Engineer: A tyrosine stands out on the first strand of our target, the CcmA-like cell shape determination protein from Methanomicrobiales, facing a 79-residue minibinder.

Target sequence: MKVYRHGDTYIAPNGSFFDGNVKIDGNFIVPAETHVWGNMVVAGCLELGPGSTVGGSIEAASIVIGHDARIKGPVRVSETATICDNACLHSIRAGGDITLRPGVRIGDVNSAETIFVYGKVTSERLFGRAVKVYGI

Starting binder: MKVTKTYEFLAHDGDGISRVELNMPRPEDDDPELREIVMDYIYDLLDQSENEGRPVPLKTVKRLLEIIEKFPEMEPVEL

This is the structural model for those sequences.
């Protein structure tokens, strides 16, 4: 699979499909509607484009999950996570802040810092140093 | 100062929402495929922000600026 690299940053082309596991030794930018069947291990920041799917788990330093993305396995990040509108996740654990945008559906959410909840979010349990909830 | 294309977004960053600018340089010798990847991403953000009224993640906007600045230096590799 062809990607573009400069230093520790990688970007996948439009329409990429990964039929297995992905390991990136750096930051990874994944455009919209990209499908990964396996697990992802990203040493730096993962930007998962809108509508993308991941069949397994994700481990990264930080993550931005685009709107309407679907992740079947658990997500673990050492720093921050931003979960954009209407994304659907199994669960998430972060060492830093977690932002949940409107329409997100997720199981357990665990942050060592603050969980920001915007609008209607469907979740099981929220564990954080603080949980801040904002209306629509 | 040369400003070739400016995009504005409603963006979120933690508990803040603000309007931000993305100034796109006009690369002349970049890879057309790489430019298409970035421009499609920008158009998706514009659609979300301006047509659907939903703020976009500020971190994504900042990352796109970094990629835009590095276009001539990025190279294809195999995973």
């Amino acid at each position: 699979m062809k990607v573009y690299r400069h230093g520790d940053t990688y970007i996948a082309p439009n329409g990429s499909f990964f039929d297995g596991n992905v390991k990136i030794d750096g930051n990874f930018i994944v455009p919209a509607e990209t499908h990964v069947w396996g697990n992802m291990v990203v040493a730096g920041c993962l930007e998962l484009g809108p509508g993308s799917t991941v069949g397994g788990s994700i481990e990264a330093a930080s993550i931005v999950i685009g709107h309407d993305a679907r992740i079947k396995g658990p997500v673990r990040v050492s720093e921050t996570a931003t979960i954009c509108d209407n994304a659907c996740l199994h669960s998430i654990r972060a060492g830093g802040d977690i932002t949940l945008r409107p329409g997100v559906r997720i199981g357990d959410v665990n942050s060592a810092e603050t969980i920001f909840v915007y609008g209607k979010v469907t979740s099981e349990r929220l564990f954080g140093r603080a949980v801040k909830v904002y209306g629509i | 100062m040369k400003v070739t294309k400016t995009y504005e977004f409603l963006a979120h960053d933690g508990d803040g929402i603000s309007r931000v600018e993305l100034n796109m340089p006009r690369p002349e010798d970049d890879d057309p495929e790489l430019r298409e990847i970035v421009m499609d991403y920008i158009y998706d953000l514009l659609d979300q922000s301006e047509n659907e009224g939903r703020p976009v993640p500020l971190k994504t906007v900042k990352r796109l600026l970094e990629i835009i600045e590095k276009f001539p230096e990025m190279e294809p590799v195999e995973l």

Analyst: That is target Y4. These structures and binding outcomes all come from computation, with no experiment behind them. Mutated residues are always the binder's, and the partners they touch are the target's.

Engineer: What about H12->F with L65->I? H12 rests against R101, while L65 has no lasting partner.

Analyst: Predicted binding is stronger, so both enter the baseline. F12 reaches T82 and T99 as well as R101, and I65 stays off the interface. The larger nonpolar ring probably helps, though neither mutation is isolated.

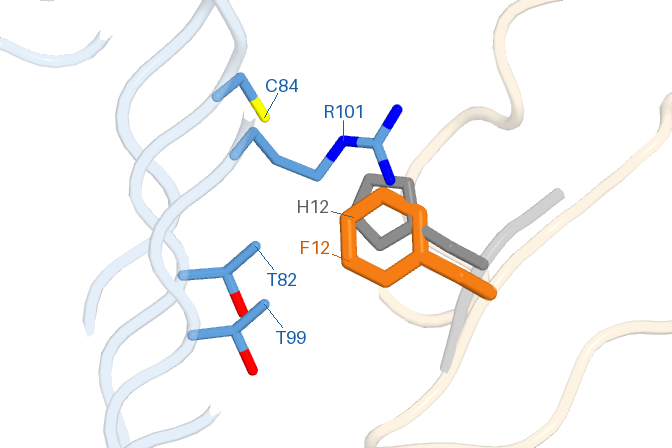
H12->F beside T82, C84, T99 and R101, with the old side chain gray, the new one orange and target residues blue. In every panel, a dashed line is a polar contact in that particular model; the description keeps to bonds found in a majority of the models.

Engineer: And F12->V with Q48->N? F12 covers that threonine and arginine patch; Q48 grazes H67 and D85.

Analyst: This mutant is predicted to bind far worse. N48 hydrogen-bonds to H67, but V12 only brushes R101 and Y118. Valine seems too short for the patch.

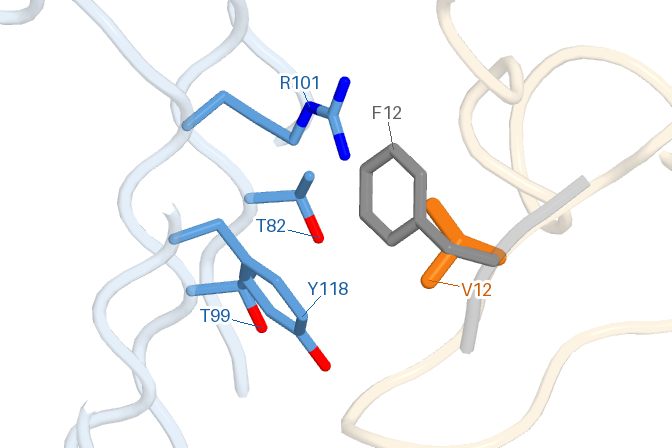
F12->V near target T82, T99, R101 and Y118.

Engineer: Suppose F12->V comes with K59->R, where K59 lies against V64?

Analyst: Predicted binding is greatly reduced. R59 hydrogen-bonds to T80, while V12 hardly reaches R101. Two setbacks with different companions point toward the missing ring.

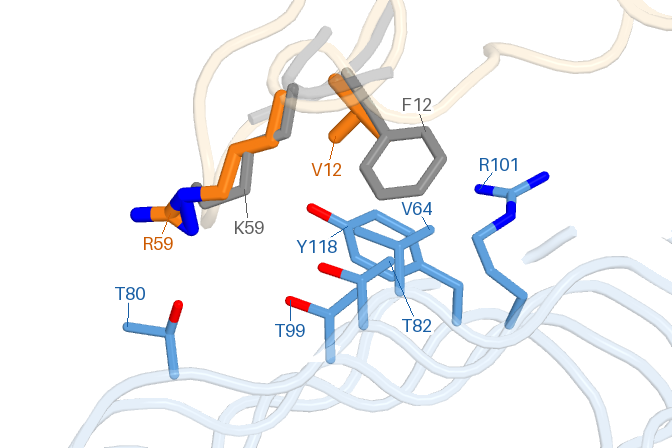
K59->R and F12->V among target V64, T80, T82, T99 and R101.

Engineer: Take E36->S, R63->I and M74->N. E36 skims N14, R63 leans on I29, and M74 nestles among Y4, R5, H6 and I11.

Analyst: Together they are predicted to destabilize the complex severely. S36 has no steady partner, I63 scarcely meets I29 and E47, and N74 keeps only R5. Losing methionine's flexible nonpolar reach is a plausible cause.

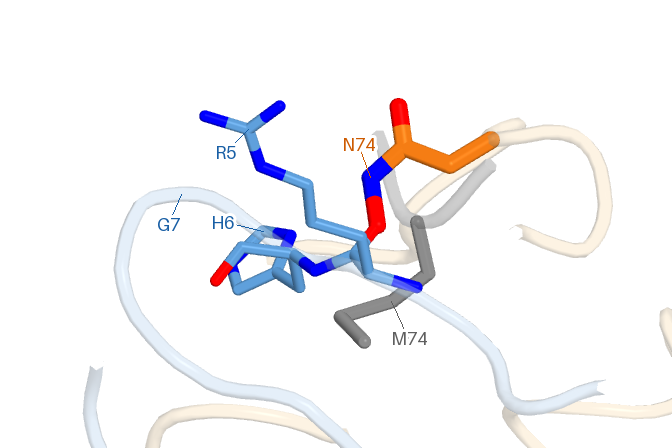
M74->N near target R5, H6 and G7, with the old binder laid onto the new pose.

Engineer: How do E52->Y and E73->K fare? E52 has no regular contact, and E73 hydrogen-bonds to H6.

Analyst: They are predicted to be beneficial and join the baseline. Y52 stays clear of the target, and K73 lies against H6, bonding through its backbone. Binder Q48 now packs against H67, and R63 against N27, but the contacts don't reveal which mutation helps.

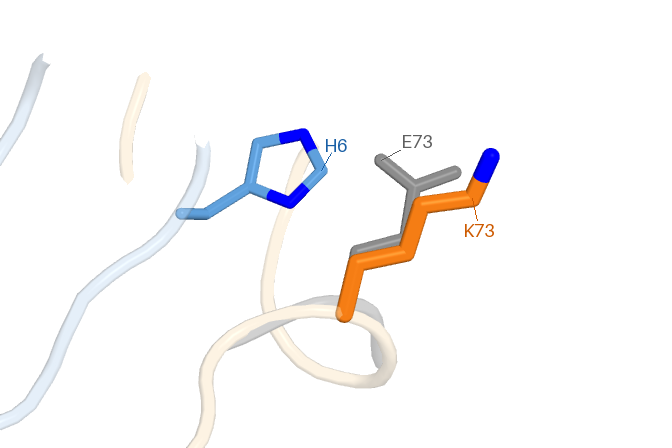
E73->K beside target H6.

Engineer: Consider L34->A and K59->Q. L34 sits on Y4 and I11, and K59 on V64.

Analyst: Predicted binding is much weaker. Q59 retains V64, but A34 loses both partners, likely leaving a hydrophobic surface uncovered.

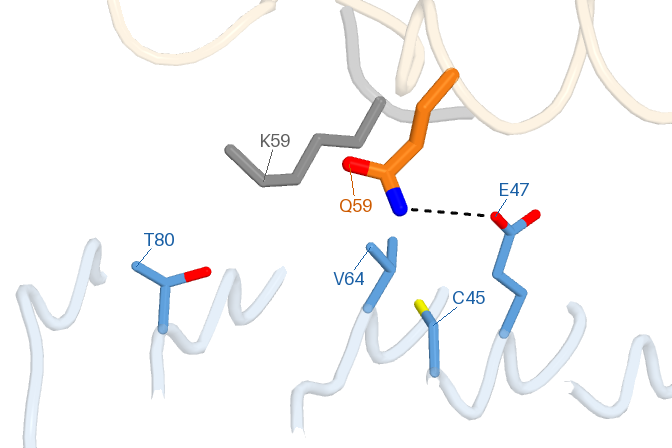
K59->Q near target C45, E47, V64 and T80.

Engineer: What of G14->E, D44->G and K73->E? G14's backbone bonds to Y118, D44 meets P50 and bonds to H67, and K73 contacts H6.

Analyst: The mutant is predicted to bind worse. E73 still engages H6, but E14 loses Y118 and G44 merely grazes P50. Those lost hydrogen bonds could explain it, as could glycine loosening the helix.

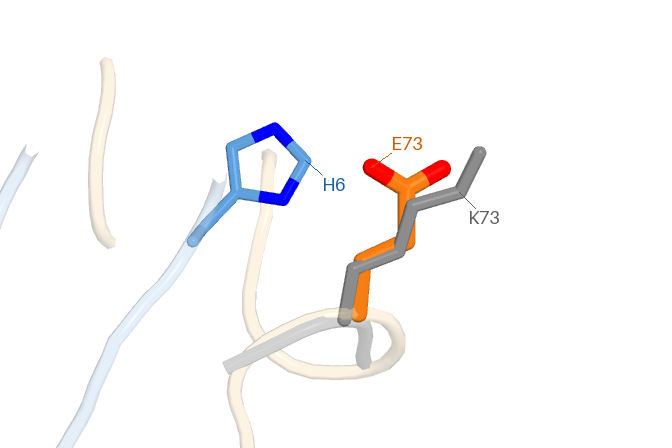
K73->E beside target H6.

Engineer: Now L34->A with R54->I. L34 covers Y4 and I11; R54 forms a salt bridge with D85.

Analyst: The pair is predicted to be strongly deleterious. A34 again loses its partners, and I54 touches H67 and D85 without pairing charges. Either loss may matter.

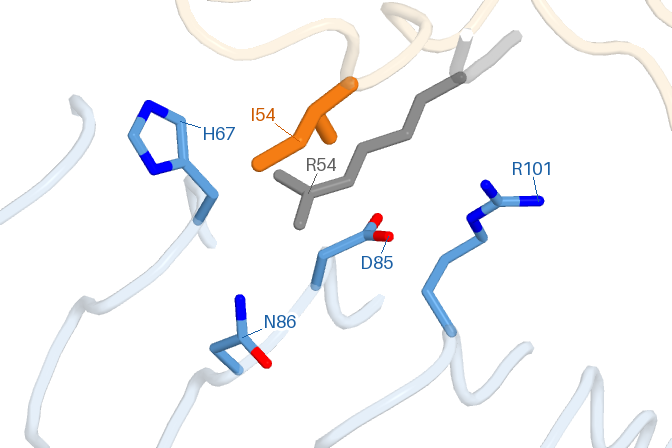
R54->I near target H67, D85, N86 and R101.

Engineer: What happens with R54->E and E75->A? R54 has that salt bridge, and E75 pairs backbones with R5.

Analyst: Predicted binding drops sharply. A75 preserves the strand pairing, which needs no particular side chain. E54 puts negative charge beside D85, so repulsion is the likelier cause.

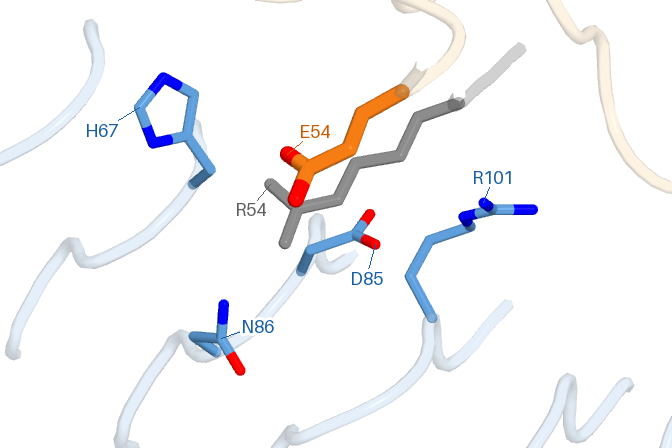
R54->E near target H67, D85, N86 and R101.

Engineer: And R63->D, M74->S and E78->Q? R63 lies across N27 and I29, M74 contacts Y4, R5, H6 and I11, and E78 bonds to M1's backbone.

Analyst: The mutant is predicted to bind far worse, and its placement is too uncertain to read contacts from. Shortening two long packing side chains may be responsible.

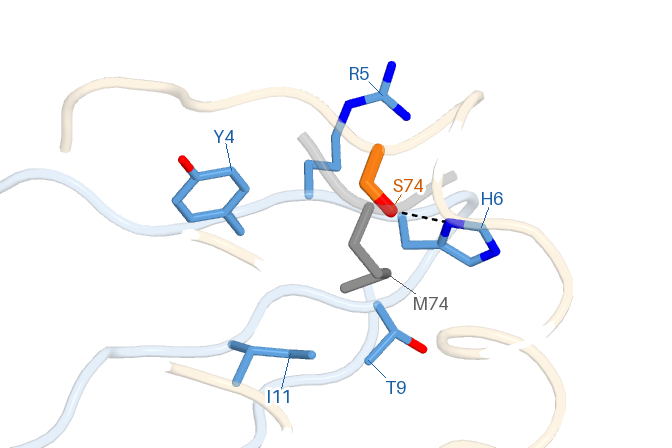
M74->S near target Y4, R5, H6, T9 and I11.

Engineer: Next are D40->L and R63->W. D40 hydrogen-bonds to N14, and R63 spans N27 and I29.

Analyst: Predicted binding is reduced. W63 packs against I29 and bonds to E47, but L40 only skims N14. Leucine cannot replace aspartate's hydrogen bond, which may outweigh tryptophan's contacts.

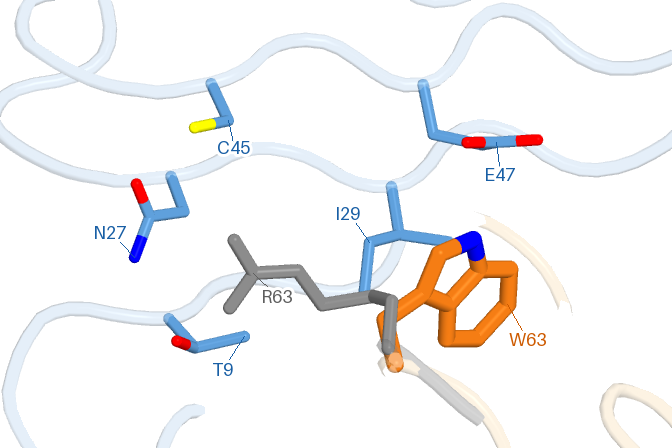
R63->W among target T9, N27, I29, C45 and E47.

Engineer: What about D40->I with K59->R, changing the partners of N14 and V64?

Analyst: They are predicted to destabilize the complex greatly, and no reliable pose emerges. Isoleucine also lacks a polar group for N14, but the cause remains uncertain.

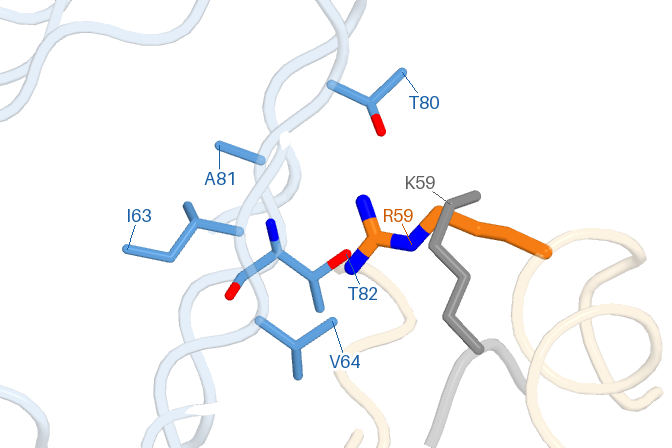
K59->R near target V64, T80 and T82, with the mutant laid onto the baseline's pose.

Engineer: Take Q48->R and K70->R. Q48 now bonds to H67, and K70 rests on H6.

Analyst: Predicted binding is far weaker. R48 touches P50 and H67 without that bond, and R70 hardly meets H6. Binder D15 also loses F116 and Y134, suggesting that the bulkier groups shift the fit.

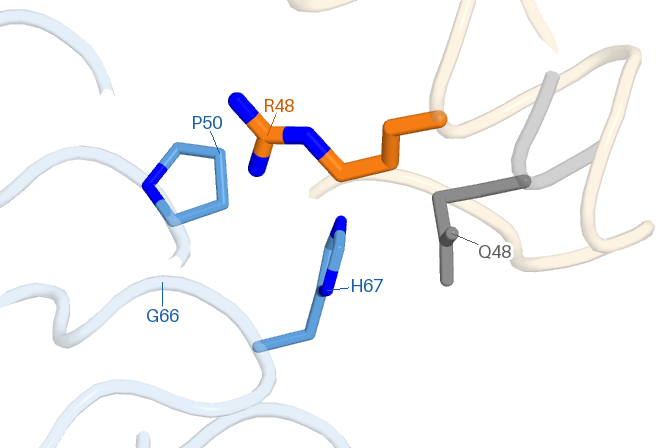
Q48->R near target P50, G66 and H67.

Engineer: How about D44->N, I67->M and K70->L? D44 engages P50 and H67, binder I67 covers I11 and I29, and K70 meets H6.

Analyst: This set is predicted to be highly deleterious. M67 adds T9 and L70 keeps H6, but N44 trades H67 for A32. Losing the histidine bond may contribute, as with glycine there.

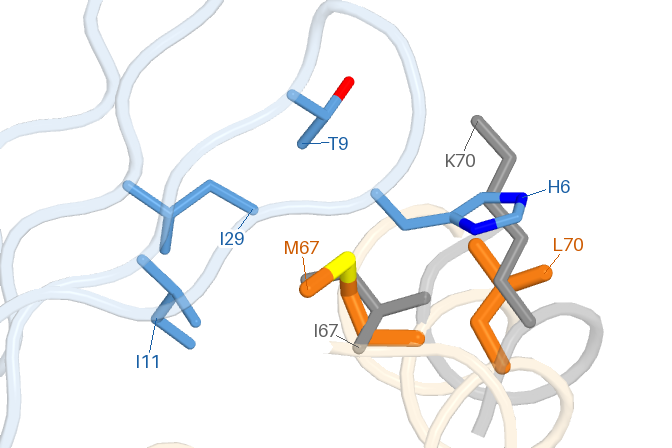
I67->M and K70->L near target H6, T9, I11 and I29.

Engineer: And I37->H with R63->N? I37 packs against Y4, I11 and P13, and R63 against N27 and I29.

Analyst: The mutant is predicted to bind much worse. H37 retains only P13, and N63 bonds to E47 instead of its former partners. Polar groups apparently substitute poorly for that packing.

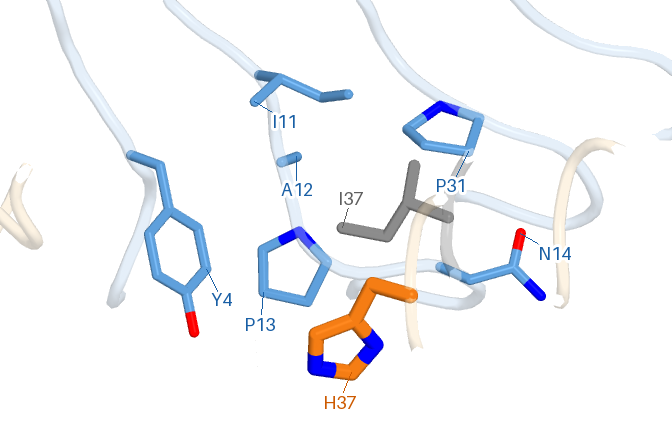
I37->H among target Y4, I11, P13, N14 and P31.

Engineer: Consider D31->H and R54->E. D31 hydrogen-bonds to Y4, and R54 pairs with D85.

Analyst: Predicted binding is substantially reduced. H31 only brushes Y4, and E54 again sets like charges together at D85, reinforcing the suspicion of repulsion.

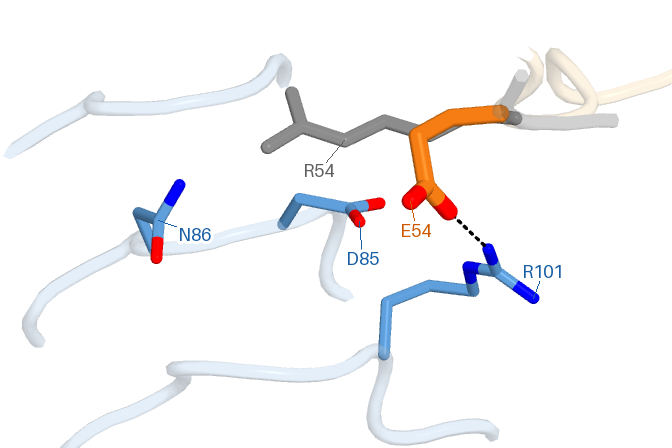
R54->E near target D85, N86 and R101.

Engineer: What of I67->V, K70->A and F71->L? I67 sits on I11 and I29, K70 on H6, and F71 has no steady partner.

Analyst: They are predicted to stabilize the complex, and become part of the baseline. V67 and A70 keep the same partners, while L71 stays off the target. Smaller side chains might let the helix settle better, but no added contact explains the gain.

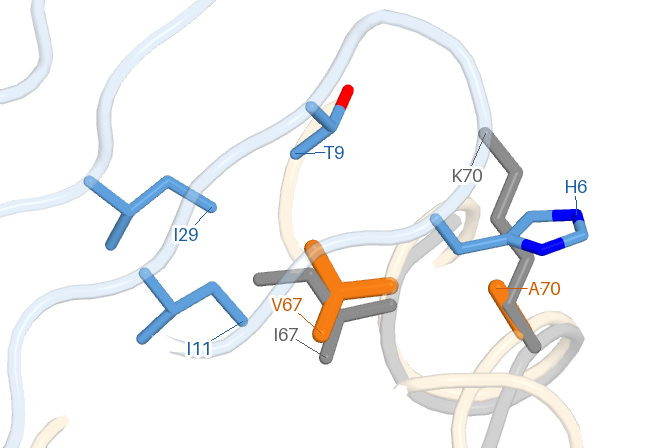
I67->V and K70->A near target H6, T9, I11 and I29.

Engineer: And I42->T with R54->I? I42 makes no lasting target contact, while R54 bridges to D85.

Analyst: Predicted binding is much weaker, with no trustworthy pose. Isoleucine cannot form the salt bridge, and threonine might disturb the binder's own packing; both explanations are tentative.

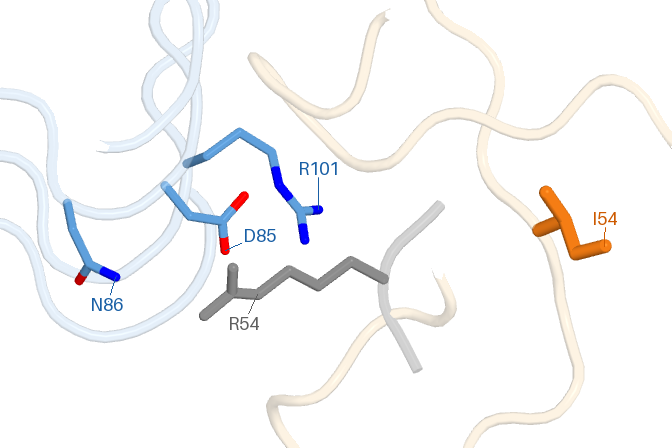
R54->I near target D85, N86 and R101, with the mutant laid onto the baseline's pose.

Engineer: Which design comes out best overall?

Analyst: The one carrying H12->F, E52->Y, L65->I, I67->V, K70->A, F71->L and E73->K. It is predicted to bind far better than the start, with a confidently modelled interface.

Final binder: MKVTKTYEFLAFDGDGISRVELNMPRPEDDDPELREIVMDYIYDLLDQSENYGRPVPLKTVKRLIEVIEALPKMEPVEL

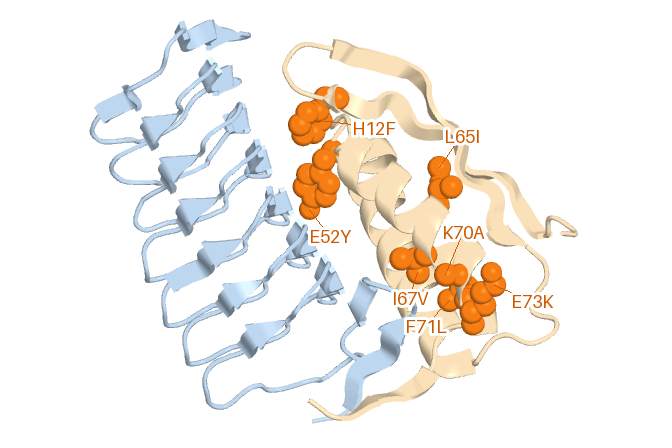
The final complex, with the target pale blue, the binder pale orange and side chains that differ from the start as orange spheres.

Engineer: So what does this target want from a binder?

Analyst: The predictions favor nonpolar cover around target Y4 and I11, supplied by binder L34, I37 and M74, and an aromatic ring at binder position 12 over T82, T99 and R101. Compact V67 and A70 suffice against the target's I11, I29 and H6, with binder R63 lying across N27 and I29.

On the polar side, they favor binder R54 opposite target D85, D40 bonding to N14, and D44 and Q48 bonding to H67. The binder's G14 and D15 loop holds target Y118, F116 and Y134, and its terminal strand pairs backbones with target M1, V3 and R5.

They argue against shrinking or polarizing binder positions 34, 37 and 74, and against valine at 12, nonpolar residues at 40, or an acidic or nonpolar residue at 54. Every mutant changes several positions, so each individual preference remains an inference.